# Nanobody swaps against a STAS/SEC14 domain protein

The target is a STAS/SEC14 domain-containing protein from Polyangiaceae.

Target sequence: MSTSSSFEERFGPHRLRFEAPNQICTVLDGSLSVDEAQGIIDRIYEIGRKHGPLLSMLDVTRYKTSGERVRQVFLRGSTERIPVVAGAIFGASFPIRIAMSMVLTAGAHILPSRFSFPVTFVATEAEARAWLASHRPADSERTGPGELLPTGT

Starting nanobody: QVQLVESGGGSVQAGGSLRLSCAASGNISSIAGMGWFRQAPGKEREGVAALFPRFGDTYYADSVKGRFTVSLDNAKNTVYLQMNSLKPEDTALYYCAAADISSVGSDDYREYFAYWGQGTQVTVSA

The two are predicted to dock like this:
Amino acid sequence: MSTSSSFEERFGPHRLRFEAPNQICTVLDGSLSVDEAQGIIDRIYEIGRKHGPLLSMLDVTRYKTSGERVRQVFLRGSTERIPVVAGAIFGASFPIRIAMSMVLTAGAHILPSRFSFPVTFVATEAEARAWLASHRPADSERTGPGELLPTGT
Amino acid sequence: QVQLVESGGGSVQAGGSLRLSCAASGNISSIAGMGWFRQAPGKEREGVAALFPRFGDTYYADSVKGRFTVSLDNAKNTVYLQMNSLKPEDTALYYCAAADISSVGSDDYREYFAYWGQGTQVTVSA
Repeated sequence: MSTSSSFEERFGPHRLRFEAPNQICTVLDGSLSVDEAQGIIDRIYEIGRKHGPLLSMLDVTRYKTSGERVRQVFLRGSTERIPVVAGAIFGASFPIRIAMSMVLTAGAHILPSRFSFPVTFVATEAEARAWLASHRPADSERTGPGELLPTGT
Repeated sequence: QVQLVESGGGSVQAGGSLRLSCAASGNISSIAGMGWFRQAPGKEREGVAALFPRFGDTYYADSVKGRFTVSLDNAKNTVYLQMNSLKPEDTALYYCAAADISSVGSDDYREYFAYWGQGTQVTVSA
């Protein structure tokens, strides 16, 4: 069993933190640019390739809606499945909740293979972490021949 | 084309309850979710509650949390708003609205709601 260190990266004012063994925490602060959105999603793919399926927590408390070109970063492009098994979003105001629900719903229609994981909206980080814990990949609960070790490599 | 018909509005004293209904008909295959909005005299229209079936969760404006419950009867394509512990501040024209996935390109979240009912009045007396 290998252990990976936690780390945090910035994309403009936004932060992406990896919490070992398999959780990412993204904090959006203000609006996203196309380059920032693309950088974040590309980095999530990289982390998933190294650490396997991810739990994703997204803090949108300070997020402002972004233009159509930013939404297209998520709605167009690769059909490769996002390496997230469950996502929890917290801190959304009513307008932000609606905007994000529309993007996720449209994504499931346009790119169903890419948006194939459950998502929930909750009020607080504590609620997000509790929900994600109930949706953990079954690596700690799975038993039997051929159970894979975390690749952590 | 989608049509929305609200019902259930009326007058009630503070502390009372009302249940609003919104029946959707027409081609609903592109509807991502449904919500309730309200407009009080002298104020802008505001979102009250929403339900997006894909997520299974409901969402409420802070001013109504714990008092209002939105629900969906899939068999009837009808969304309800149960309003309990009503206050005079809840007095408004209440609108049902349906969000169409084709509207995802808009920067204003209210424009995602391509279809609106005519509104039903709720009046809460002190």

All structures and binding outcomes here are computed predictions, not laboratory measurements.

## The CDR2 and CDR3 loops

Problem: What does F55N+D57F, in the binder's CDR2, do to the starting design?

Solution: This candidate is a better predicted binder and becomes the parent sequence. F55 lay against target S101, L104, V119 and F121, whereas N55 hydrogen-bonds to target T105. F57, replacing an aspartate that hardly reached the target, takes over the hydrophobic L104, V119 and F121 patch. The pair plausibly helps by keeping that patch covered while adding a polar contact.

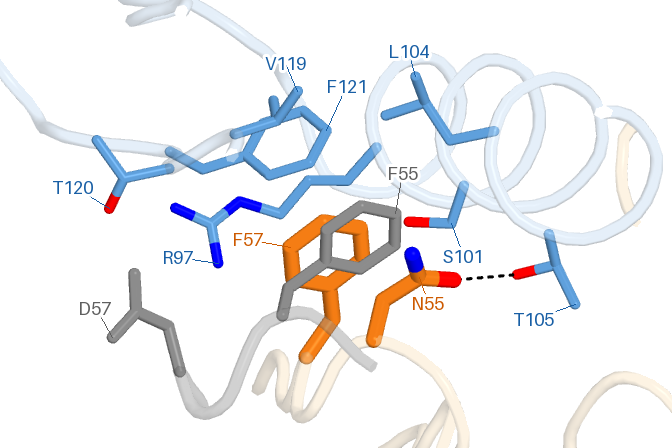
F55N+D57F near target L104, T105, V119 and F121, with old side chains gray, new ones orange and target residues blue. Each close-up shows one of several predicted models, with close polar atoms joined by dashes; only those that persist from model to model count as bonds in the text.

Problem: How does I101F, in CDR3, fare?

Solution: The predicted effect is negative, so I101 stays. Both side chains touch target T105, A106 and H109, while binder A32 loses T105. The larger ring finds no new partner and may disturb its neighbours.

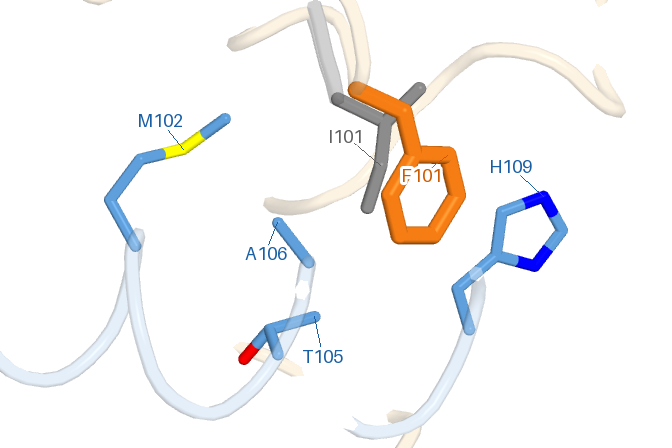
I101F beside target T105, A106 and H109.

Problem: What happens with Y59D in CDR2?

Solution: Predicted binding improves, and the swap is kept. Aspartate preserves tyrosine's contacts with target F94 and R97 and adds a salt bridge to R97, a likely source of the gain. The binder's Y60 backbone also hydrogen-bonds to that arginine, and its A61 meets target F94.

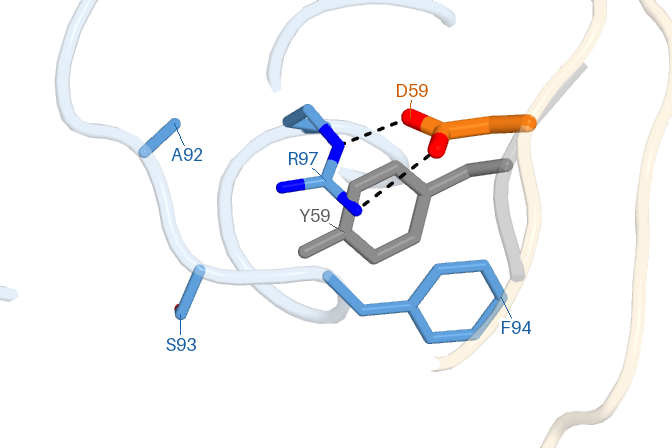
Y59D beside target F94 and R97.

Problem: What follows from N55Y+V104I, spanning CDR2 and CDR3?

Solution: Predicted binding is about level, and neither swap is kept. Y55 trades the hydrogen bond to target T105 for one to the F115 backbone, and rests against L104, T105, A108 and V119. Unlike the detached valine, I104 reaches target L75 and M102, and its backbone bonds to R71. The added contacts bring no evident benefit.

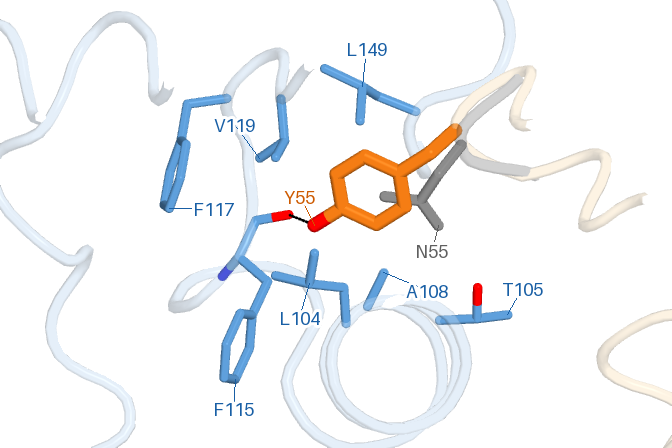
N55Y among target L104, T105, A108, F115 and V119.

## Around target I98 and M102

Problem: How does F52H+I101L, again in CDR2 and CDR3, compare with the parent sequence?

Solution: It is a far poorer predicted binder and is dropped. F52 lies across target I98, S101, M102 and T105; histidine hydrogen-bonds to S101 and T105 but gives up I98. L101 retains only target H109, and binder N55 loses its hydrogen bond. Lost hydrophobic contact at either swapped position could be responsible.

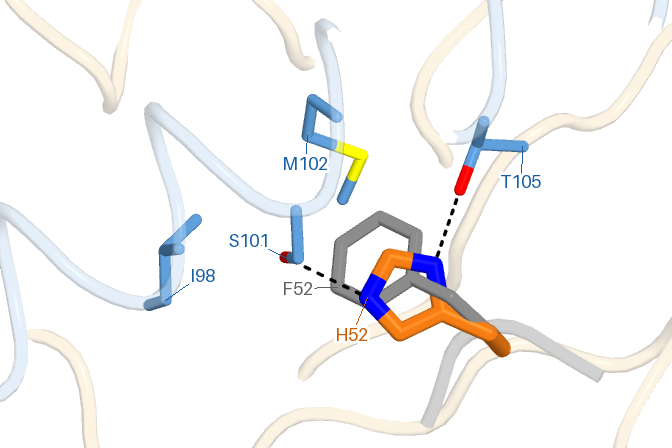
F52H facing target I98, S101, M102 and T105.

Problem: What about F52M alone?

Solution: The predicted effect is strongly negative, so F52 stays. Of the ring's target partners, methionine keeps only M102. Nearby, binder R54 loses target A108, and binder N55 no longer bonds to T105. Hydrophobicity alone seems insufficient: the flat, rigid ring may both cover the helix and position CDR2.

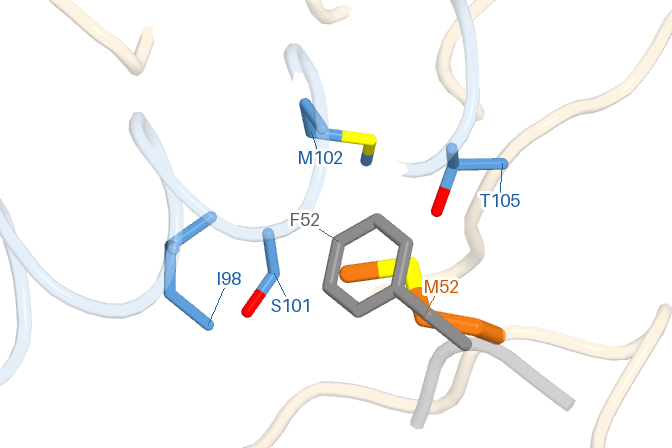
F52M facing target I98, S101, M102 and T105.

Problem: What does the CDR3 pair D100A+Y109H do?

Solution: Predicted binding falls sharply, and the pair is discarded. Position 100 only grazes target M102 with either residue. Y109 covers target F94, P95 and I98, whereas the smaller, more polar histidine makes no lasting contact. Uncovering that patch is a plausible cause, though removing D100 could also alter the loop.

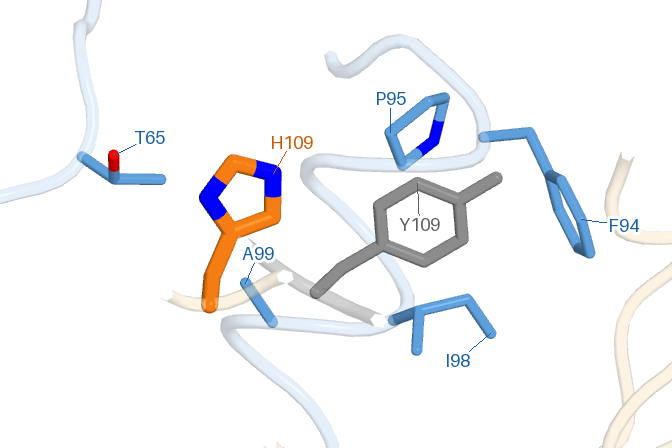
Y109H near target F94, P95 and I98.

## CDR2 along the target helix

Problem: What happens when N55F restores the starting residue?

Solution: The predicted effect is about neutral, and N55 remains. Contact with target L104, T105, A108 and V119 replaces the T105 hydrogen bond, apparently an even trade. This suggests that the earlier gain from F55N+D57F owes more to F57.

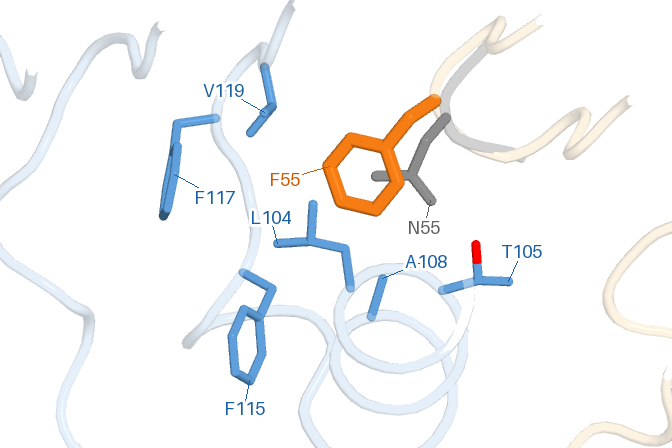
N55F beside target L104, T105, A108 and V119.

Problem: And N55A?

Solution: This candidate is a poorer predicted binder and is set aside. Alanine touches target T105 without the hydrogen bond, and binder R54 loses target A108 and H109. Position 55 seems to need either a hydrogen bond or a broad contact surface, and a methyl group supplies neither.

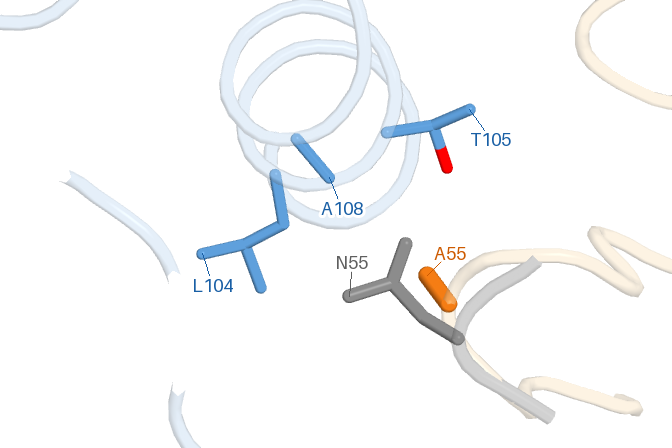
N55A beside target L104, T105 and A108.

Problem: How does A50T, at the start of CDR2, affect the design?

Solution: The prediction hardly moves, so A50 stays. Threonine meets target I98, which alanine only brushes, but binder F52 loses I98 and binder I101 loses target T105. Contact appears merely to be redistributed.

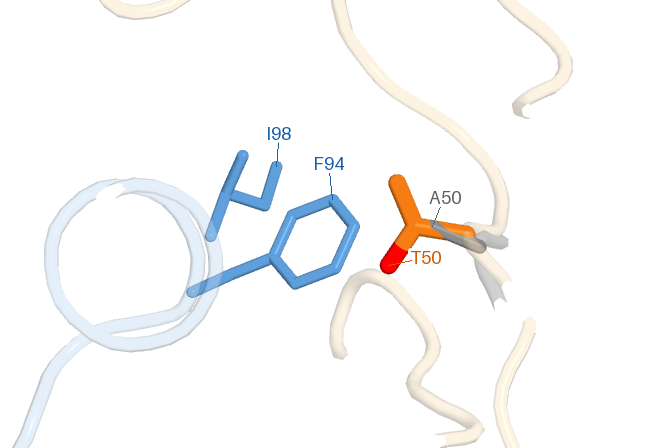
A50T near target F94 and I98.

## CDR2 together with binder position 112

Problem: What is the effect of D59Y+Y112L, in CDR2 and CDR3?

Solution: The result is a much poorer predicted binder, which is not kept. Y59 gains target S101 and F121 but forfeits the R97 salt bridge, and the binder's Y60 backbone bond goes too. L112 keeps target A99 and M102 and adds I98. Undoing Y59D probably costs something, but the share due to Y112L is unknown.

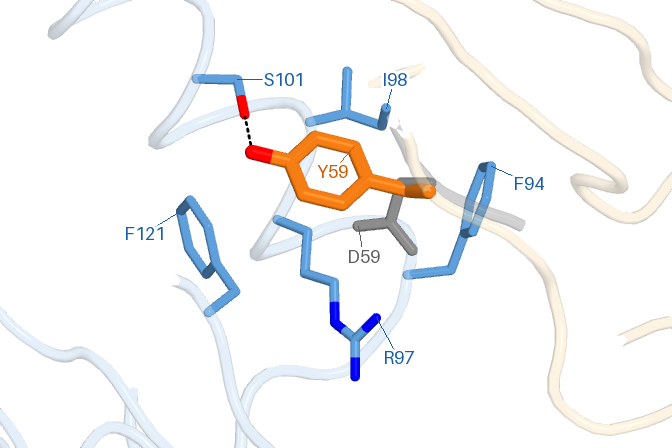
D59Y among target F94, R97, S101 and F121.

Problem: How does F52L+Y112L fare?

Solution: The predicted effect is large and negative, leaving the parent sequence unchanged. L52 holds target S101 and M102 but loses I98 and T105, while L112 keeps tyrosine's partners. The nanobody shifts on the target, and its F57 leaves target L104 and V119. This fits a need for the F52 ring, although Y112L may contribute.

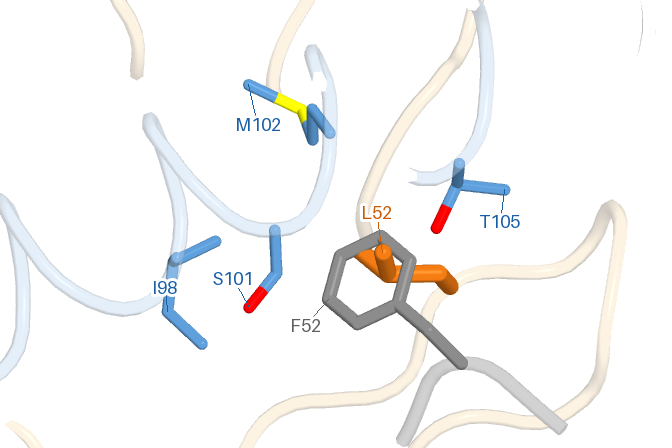
F52L facing target I98, S101, M102 and T105.

Problem: What comes of F57D+Y112F?

Solution: Modelled binding is far poorer, and both swaps are dropped. Aspartate abandons F57's contacts with target S101, L104, V119 and F121, and binder N55 loses its hydrogen bond. F112 retains target A99 and M102 and adds R71. A charge facing a hydrophobic patch is the likelier cause, though the swaps are not tested separately.

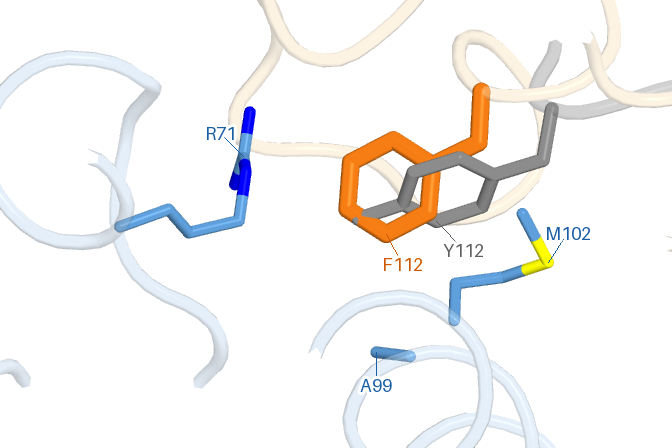
Y112F near target R71, A99 and M102.

## Around target S101 and F121

Problem: What does G33A+D59H, in CDR1 and CDR2, do?

Solution: The predicted effect is positive, and both swaps enter the parent sequence. A33 just reaches target M102, where glycine had no stable contact. H59 gives up the salt bridge but stays against target F94 and R97, adds F121, and hydrogen-bonds to R97 and S101. The gain comes despite binder K65 approaching the likewise positive R97. Histidine's polar ring may suit this mixed surface, or alanine may stiffen CDR1; neither can be credited alone.

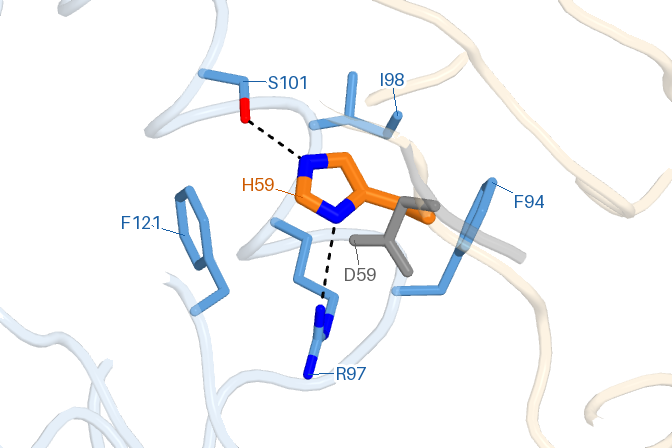
D59H among target F94, R97, S101 and F121.

Problem: How does F57L, in CDR2, compare?

Solution: It is a comparable predicted binder, and F57 stays. Leucine keeps target F121 but loses S101, L104 and V119. The contacts do not explain why this costs so little; perhaps a hydrophobic group against F121 suffices.

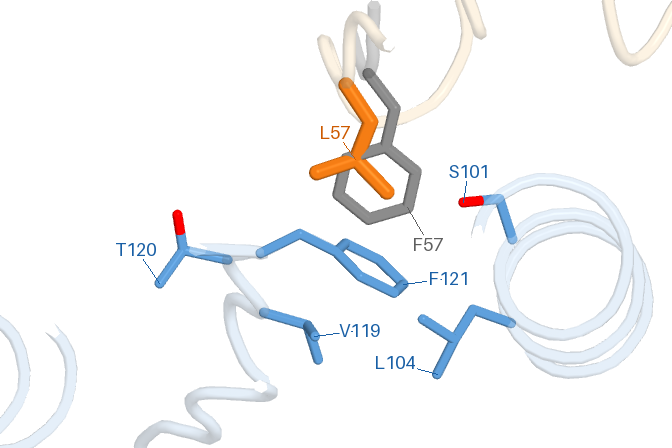
F57L near target S101, L104, V119 and F121.

## What the target wants from a binder

The best design carries G33A+F55N+D57F+Y59H. It is a far better predicted binder than the start, with a confidently modelled interface.

Final sequence: QVQLVESGGGSVQAGGSLRLSCAASGNISSIAAMGWFRQAPGKEREGVAALFPRNGFTHYADSVKGRFTVSLDNAKNTVYLQMNSLKPEDTALYYCAAADISSVGSDDYREYFAYWGQGTQVTVSA

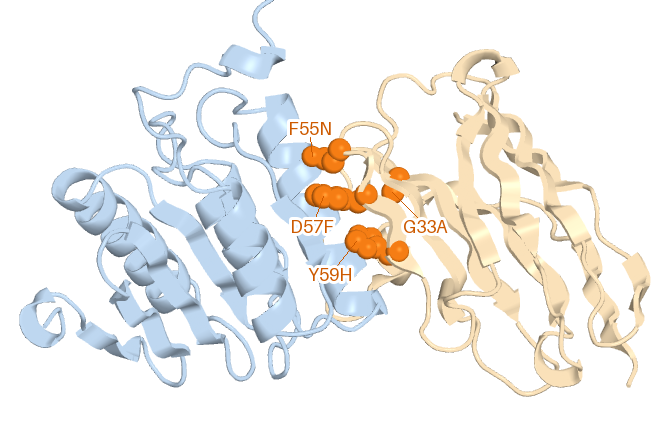
The final complex, with the target pale blue, the binder pale orange and side chains that differ from the start as orange spheres.

The predictions favor hydrophobic cover along the target's helical surface from F94 to H109. Binder F52, over target I98, S101 and M102, is the clearest requirement. They also favor keeping binder I101 against target T105, A106 and H109. Binder Y109 covers target F94, P95 and I98, and Y112 covers target A99 and M102; both seem worth keeping, though the evidence comes only from paired swaps.

Elsewhere in CDR2, the predictions favor phenylalanine or leucine at 57 against target F121, and asparagine or an aromatic ring at 55 beside target T105. At 59 they favor a polar partner for target R97: aspartate, or histidine together with binder A33.

They disfavor methionine at binder position 52, alanine at 55 and phenylalanine at 101. Paired swaps also argue against histidine or leucine at 52 and aspartate at 57. Extra contacts alone do not reliably improve predicted binding.